# Mutations in a minibinder against a DUF1993 family protein

The target is a DUF1993 family protein from *Petrachloros mirabilis*.

Target sequence: MGGGGGHRQGFGAQIAFTCNQPRNFALWCLGQSANNLNPDVSSLTEARSHISSTKELLAGVNVVDAKLSEIYRLELGQELYIELPGLSYVNDFLIPNFYFHMTTAYNILRMEGASIGKRDFMMHLVSFLKHQGDE

Starting binder sequence: NEDEENKEVEKTVKKVEKMSLDEAEKEAEKKRKKAKTKWAKFLYQFLLIIIRQKKKGNPMGSGFILLLLFIAALSS

The two are predicted to dock like this:
């Protein structure tokens, strides 16, 4: 099998991984178990469908401050898990993984030579890196 | 329409970053109440959570606000 980040698991898989981050938080807010999207995404239409379904899920969730004080249980395997406050889950797991997969997806598009018609997207990402990199 | 609301969310996020936390909360709540789509209401609710946690001394990082802007832009 070619590498996990190769041609088959490239851009589409990263979109699914990106969407999983807010999705699993939303499911937790609804009292449901985490449920990852299918990473075998072979078309832009399929990728857009994952984004659209993620938006629909998020729009139906009423997130309240009290939830961030509750304990999130992050399953690592059948016998292993970690528990952390919802705020820590967001800050230390959700945000880093969302950003990682989002930028990975963007870098794949750039390497494929795709025309990025959204210069605003590029400028927002660059501005974010400069802001976070205030050193 | 959706594109206009996404742009309005963008403007609001940038505006509230320059405000005191009390002013930011009032502005975000006002925008949430006026939002027409469920998506925009969600984005404003998430912004409110960020502001309220920051008021409690629990910052969620400025990167999350920028990711909120990215999500809004990507929806276009």
């Amino acid at each position: 099998m070619g590498g996990g980040g190769g041609h088959r698991q490239g851009f589409g898989a990263q979109i699914a991984f990106t969407c999983n981050q807010p999705r699993n938080f939303a499911l937790w807010c609804l009292g449901q178990s985490a449920n990852n999207l299918n990473p075998d995404v072979s078309s832009l239409t399929e990728a857009r469908s994952h984004i659209s379904s993620t938006k629909e899920l998020l729009a139906g969730v009423n997130v309240v401050d009290a939830k961030l004080s509750e304990i999130y249980r992050l399953e690592l395997g059948q016998e292993l898990y970690i528990e952390l406050p919802g705020l820590s889950y967001v800050n230390d797991f959700l945000i880093p993984n969302f950003y990682f997969h989002m930028t990975t997806a963007y870098n794949i598009l750039r390497m494929e030579g795709a025309s990025i018609g959204k210069r605003d997207f590029m400028m927002h990402l660059v501005s974010f890196l400069k802001h976070q990199g205030d050193e | 329409n959706e594109d206009e609301e996404n742009k309005e969310v963008e403007k609001t996020v940038k505006k509230v970053e320059k405000m005191s936390l009390d002013e930011a909360e009032k502005e975000a709540e006002k925008k949430r109440k006026k939002a027409k789509t469920k998506w925009a209401k969600f984005l404003y609710q998430f912004l409110l959570i960020i502001i309220r946690q920051k008021k409690k001394g629990n910052p969620m990082g400025s990167g999350f606000i920028l990711l909120l802007l990215f999500i809004a832009a990507l929806s276009s």

All structures here are predicted, and the binding outcomes are computed from them rather than measured.

## Glutamine 45 to arginine

Gln45, in binder helix 3, hydrogen-bonds to the backbone of target Val63. Mutation to arginine is predicted to be neutral for binding, and the starting design remains the parent sequence.

Arg45 only grazes target Ala59, Val61 and Asn62. The binder shifts, bringing its Leu69 against target Phe128 and its Leu74 against target Lys55, which may offset the lost bond.

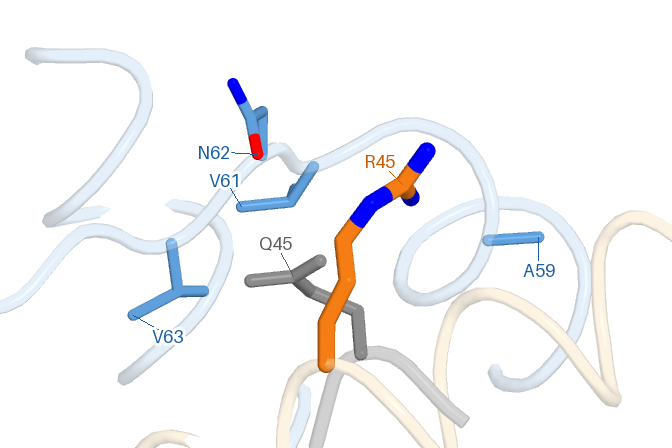
Glutamine 45 (gray) to arginine (orange), with target Ala59, Val61, Asn62 and Val63 in blue. Each close-up shows one of several predicted models, with close polar atoms joined by dashes; some don't hold up in repeat predictions, and the text doesn't count them.

## Isoleucine 49 to leucine

Ile49, in binder helix 3, rests against target Val63, Val64 and Asp65. Leucine here, compared with the parent sequence, produces equivalent predicted binding and is not retained.

Leu49 meets target Val63, Asp65 and Leu68, so a similar hydrophobic side chain apparently serves as well.

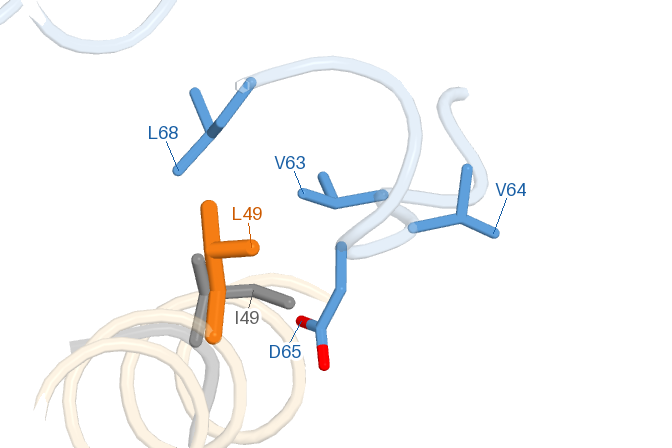
Isoleucine 49 to leucine, with target Val63, Val64, Asp65 and Leu68.

## Serine 62 to alanine

Ser62, in the binder loop before helix 4, brushes target Gln132. In the alanine variant, predicted recognition of the target is better, and this design becomes the parent sequence.

Ala62 has no persistent target contact, but binder Ile71 now meets target Ile51. The benefit is probably indirect, perhaps through the seating of helix 4.

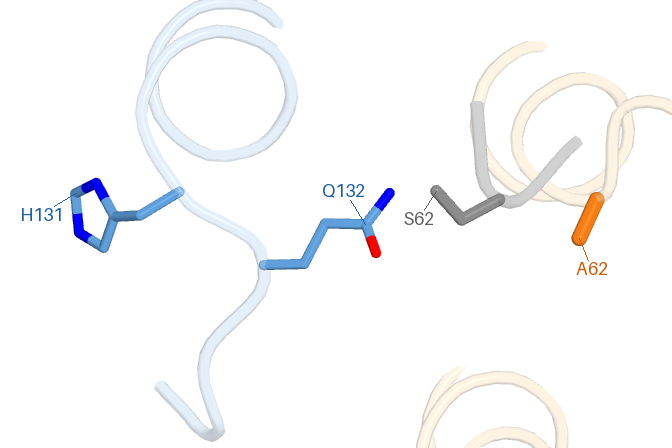
Serine 62 to alanine, with target His131 and Gln132.

## Isoleucine 49 to histidine

Binder Ile49 covers the patch around target Val63 and Val64. Mutation to histidine is predicted to be strongly unfavorable for binding, and isoleucine stays.

The variant cannot be placed reliably on the target. Since leucine is tolerated, this largely aliphatic patch probably suits a polar ring poorly.

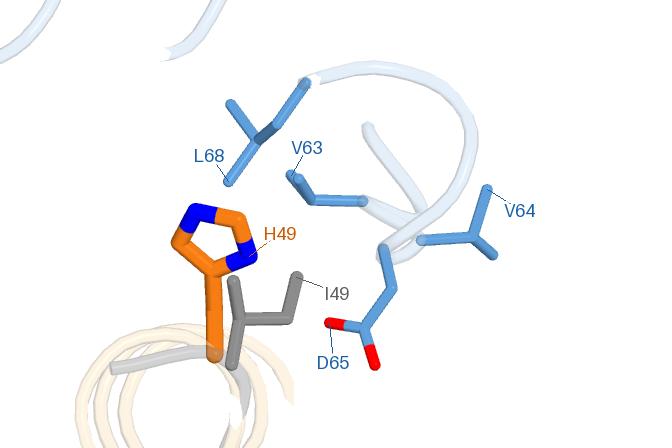
Isoleucine 49 to histidine, overlaid on the parent pose, with target Val63, Val64, Asp65 and Leu68.

## Glutamine 45 to valine

Binder Gln45 offers its amide to the backbone of target Val63. Valine here produces much looser predicted binding than the parent sequence and is discarded.

Val45 scarcely reaches that residue, and binder Phe64 and Leu67 lose target Phe98 and Tyr99, respectively. Arginine also forfeits the hydrogen bond, without penalty, so valine's short, branched shape is the likelier cause.

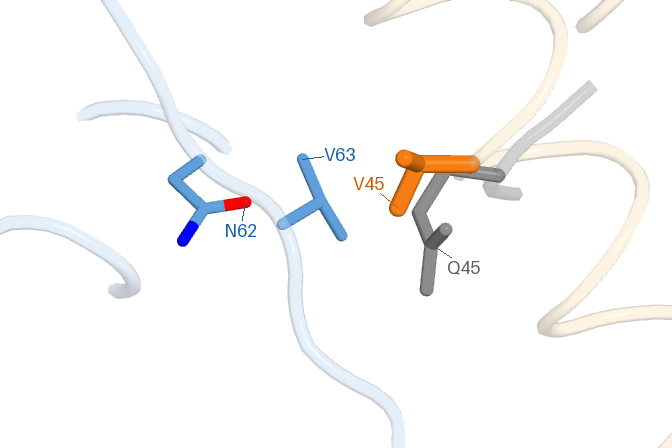
Glutamine 45 to valine, with target Asn62 and Val63.

## Leucine 68 to isoleucine

Leu68, in binder helix 4, lies against target Pro22. In the isoleucine variant, modelled recognition is far poorer, and the parent sequence stands.

Ile68 holds no steady contact, the binder moves, and its Phe64 leaves target Leu94 and Ile95. The two side chains are isomers, which suggests that branching next to the backbone spoils the fit.

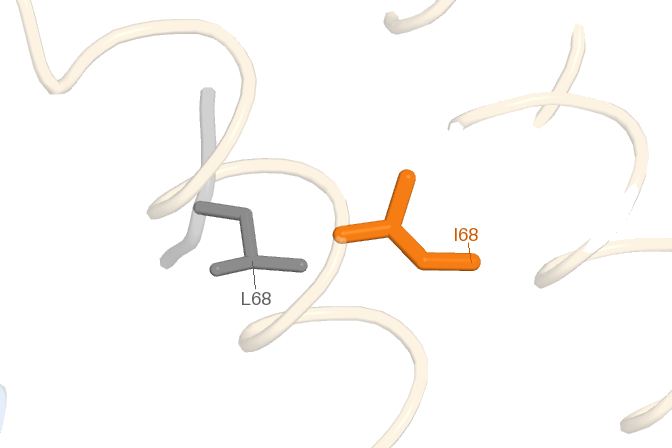
Leucine 68 to isoleucine, with the parent binder overlaid on the new pose and no target residue near enough to draw.

## Lysine 56 to tyrosine

Lys56, in binder helix 3, lightly touches target Asp65. Mutation to tyrosine is computed to be highly unfavorable for binding and is dropped.

No dependable pose emerges. Losing a positive charge near the aspartate may matter, as may the ring's bulk, but so slight a contact does not explain the result.

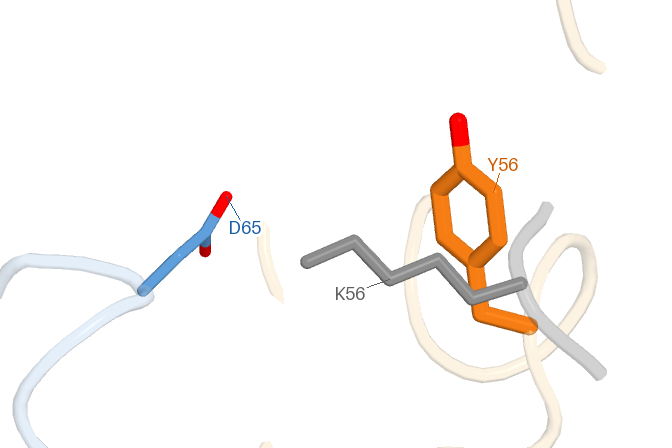
Lysine 56 to tyrosine, overlaid on the parent pose, with target Asp65.

## Alanine 72 to leucine

Ala72, in binder helix 4, sits against target Lys55. Compared with the parent sequence, leucine produces much looser predicted binding, so alanine stays.

Leu72 finds no lasting partner, and the binder shifts. New contacts form, including binder Leu69 with target His124, but binder Phe46 and Phe64 lose target Phe25 and Phe98, respectively. The backbone hydrogen bond from binder Pro59 to target Asn91 also breaks. The site probably lacks room for leucine.

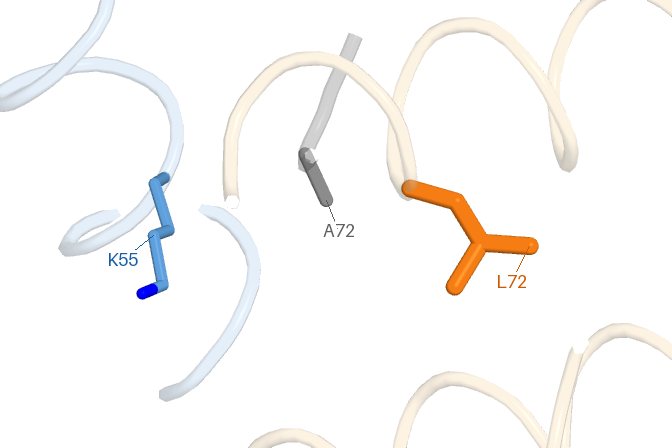
Alanine 72 to leucine, with target Lys55.

## Tryptophan 39 to tyrosine

Trp39, in binder helix 3, lies across target Lys55 and Leu58. In the tyrosine variant, predicted recognition is far poorer, and tryptophan is kept.

Tyr39 touches the same residues, but the pose changes. Despite new contacts elsewhere, binder Phe64 loses target Leu94 and Phe98, and binder Leu67 loses target Tyr99. The larger indole may set the orientation that allows this helix 4 packing.

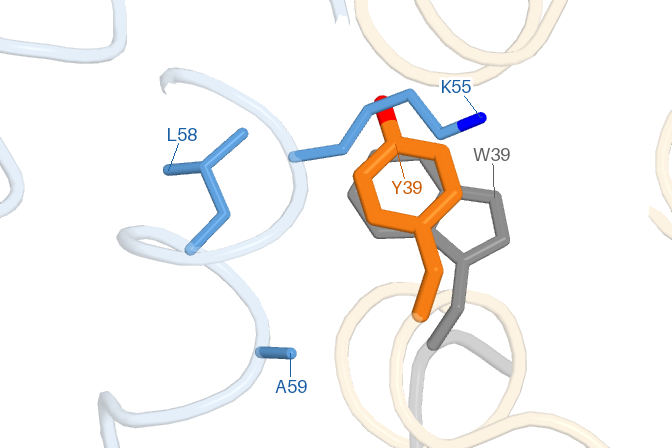
Tryptophan 39 to tyrosine, with target Lys55, Leu58 and Ala59.

## Leucine 68 to tryptophan

Binder Leu68 contacts target Pro22. Mutation to tryptophan is predicted to be unfavorable for binding and is not carried forward.

Trp68 reaches target Pro22 and Leu58, but binder Phe64 and Phe70 lose target Leu94 and Phe121, respectively. The large ring seems to fit at its neighbors' expense.

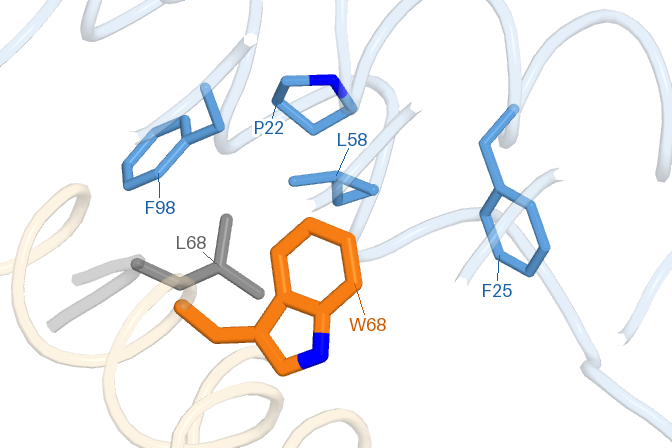
Leucine 68 to tryptophan, with target Pro22, Phe25, Leu58 and Phe98.

## Tryptophan 39 to glutamine

Binder Trp39 covers target Lys55 and Leu58. Glutamine in its place produces far looser computed binding than the parent sequence and is discarded.

The variant's placement is uncertain. Together with the tyrosine result, this suggests a need for tryptophan's broad nonpolar face.

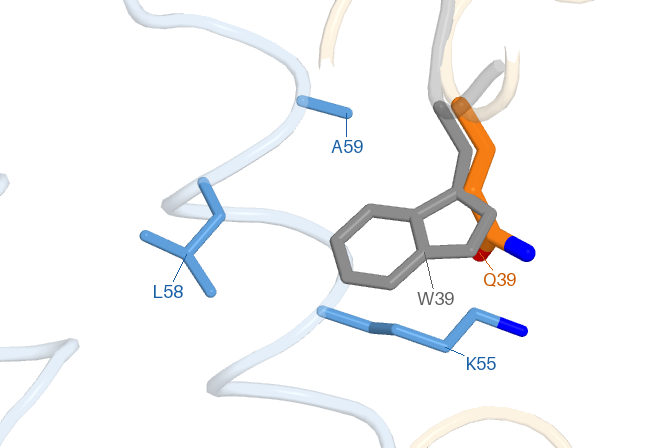
Tryptophan 39 to glutamine, overlaid on the parent pose, with target Lys55, Leu58 and Ala59.

## Glycine 61 to methionine

Gly61, in the binder loop, has no regular target partner. In the methionine variant, predicted recognition is intact but no better, so the parent sequence is unchanged.

Met61 reaches target Ile95. The cost of ordering a flexible side chain may cancel the added packing.

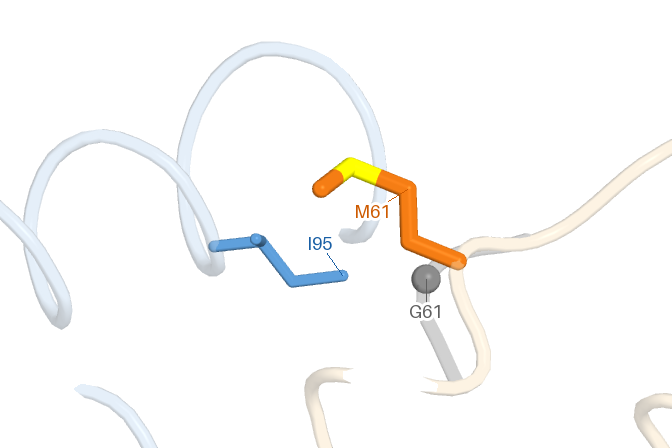
Glycine 61 to methionine, with target Ile95.

## Leucine 68 to valine

Binder Leu68 leans on target Pro22. Mutation to valine is unfavorable for predicted binding, and leucine stays.

Val68 loses that contact and only skims target Phe98. With smaller, isomeric and larger replacements all faring worse, the site appears to select for leucine's shape.

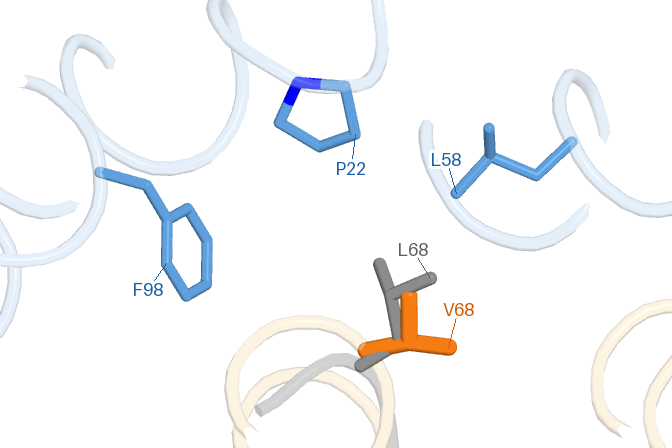
Leucine 68 to valine, with target Pro22, Leu58 and Phe98.

## Glycine 63 to aspartate

Gly63, in binder helix 4, just reaches target Phe128. Aspartate here produces much looser predicted binding than the parent sequence and is dropped.

The complex has no reliable arrangement. A carboxylate would plausibly be crowded and poorly solvated near target Ile95, Tyr99 and Phe128.

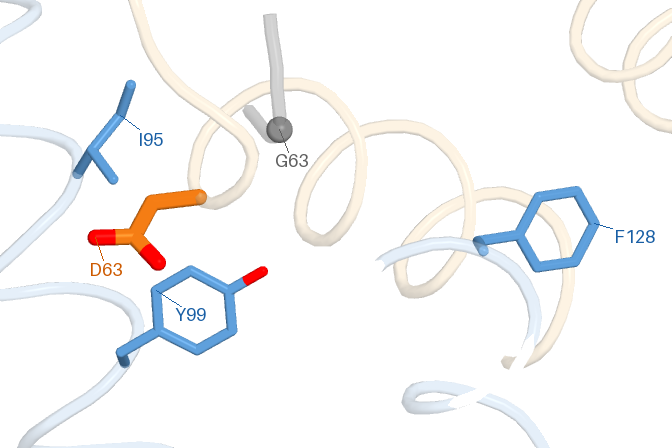
Glycine 63 to aspartate, overlaid on the parent pose, with target Ile95, Tyr99 and Phe128.

## Serine 75 to phenylalanine

Ser75, near the end of binder helix 4, touches target Ile51. In the phenylalanine variant, modelled recognition is poorer, and serine is kept.

Phe75 meets target Cys19, Ile51, Thr54, Lys55 and Leu58, with a backbone hydrogen bond to that lysine. However, the binder shifts: its Phe46 leaves target Phe25, its Pro59 loses the bond to target Asn91, and its Phe64 trades target Leu94 for Val90 and Asn91. The rearrangement apparently outweighs the local gain.

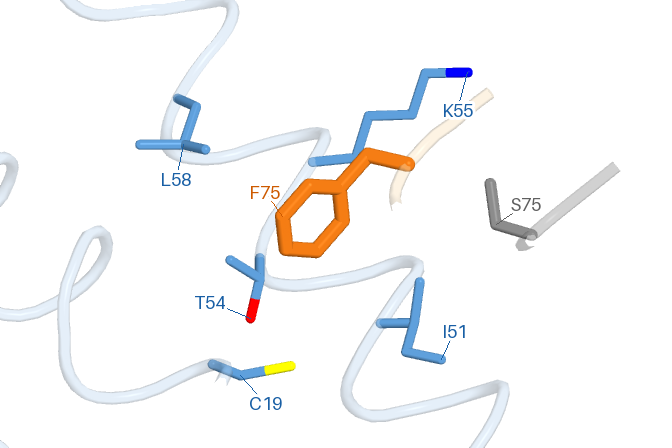
Serine 75 to phenylalanine, with the parent binder overlaid on the new pose beside target Cys19, Ile51, Thr54, Lys55 and Leu58.

## Glutamate 2 to aspartate

Glu2, in binder helix 1, forms a salt bridge with target Lys55. Mutation to aspartate is predicted to be strongly favorable for binding and joins Ala62 in the parent sequence.

Asp2 keeps the bridge, while binder Lys38 and Phe42 gain target Ala59 and Val61, respectively. The shorter side chain may preserve the charge pair while letting helix 3 settle closer.

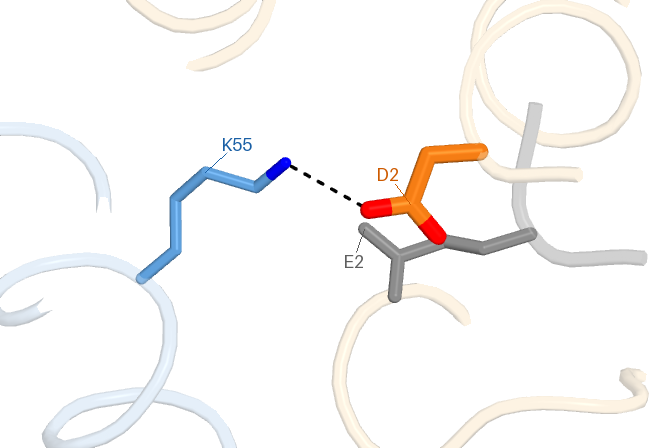
Glutamate 2 to aspartate, with target Lys55.

## Lysine 14 to glutamate

Lys14, in binder helix 1, makes no sustained target contact. Compared with the new parent sequence, glutamate produces equivalent predicted binding and is not adopted.

Glu14 also lacks a partner, which probably explains why reversing the charge matters little.

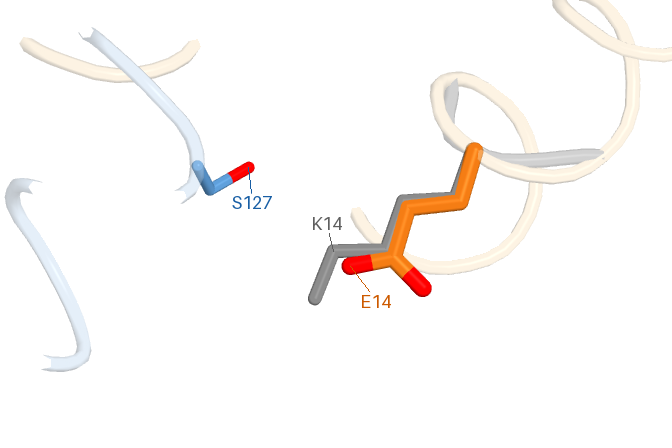
Lysine 14 to glutamate, with the parent binder overlaid on the new pose beside target Ser127.

## Glutamate 10 to alanine

Glu10, in binder helix 1, hydrogen-bonds to target His124 in the starting design but has no stable contact in the parent sequence. In the alanine variant, predicted recognition is about the same, and glutamate stays.

Ala10 likewise makes no steady contact, suggesting that the early bond is dispensable.

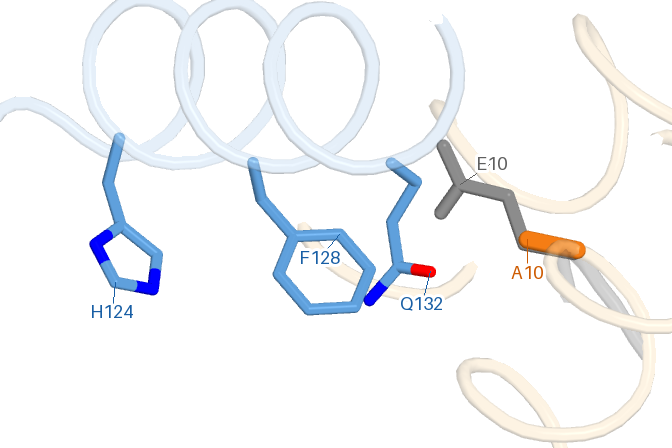
Glutamate 10 to alanine, with target His124, Phe128 and Gln132.

## Serine 62 to alanine with glutamate 2 to aspartate

The best design carries these two mutations. Its interface is confidently modelled, and its predicted binding is far better than that of the starting design.

Final binder sequence: NDDEENKEVEKTVKKVEKMSLDEAEKEAEKKRKKAKTKWAKFLYQFLLIIIRQKKKGNPMGAGFILLLLFIAALSS

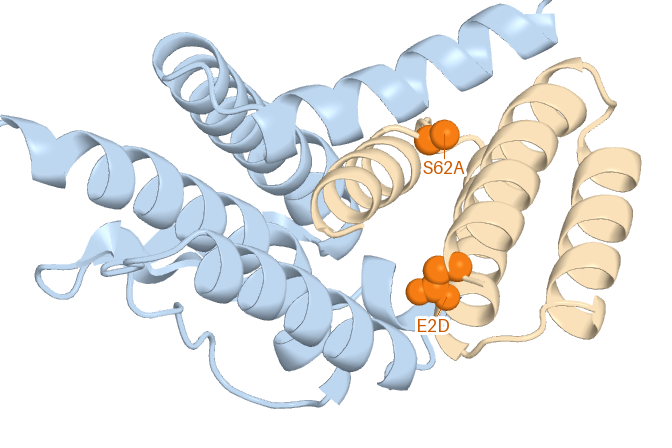
The final complex, with the target pale blue, the binder pale orange, and binder Asp2 and Ala62 as orange spheres.

## What the target wants from a binder

The predictions favor a mostly hydrophobic face on two binder helices. On helix 3, they favor tryptophan at 39 against target Lys55 and Leu58, a long polar residue at 45, isoleucine or leucine at 49 beside target Val63, and lysine over tyrosine at 56. On helix 4, binder Phe64, Leu67, Leu68 and Ile71 surround target Phe98, with leucine preferred to every replacement tried at 68. Many poorer designs disturb the contacts of binder Phe64, although it is never itself mutated.

Around this core, the predictions favor aspartate at binder position 2, paired with target Lys55, and small residues at binder positions 62, 63, 72 and 75. Binder positions 10, 14 and 61 tolerate the mutations tried. The binder changes to avoid are smaller residues at 39, valine at 45, histidine at 49, aspartate at 63 and bulk at 72 or 75, even where that bulk adds local contacts.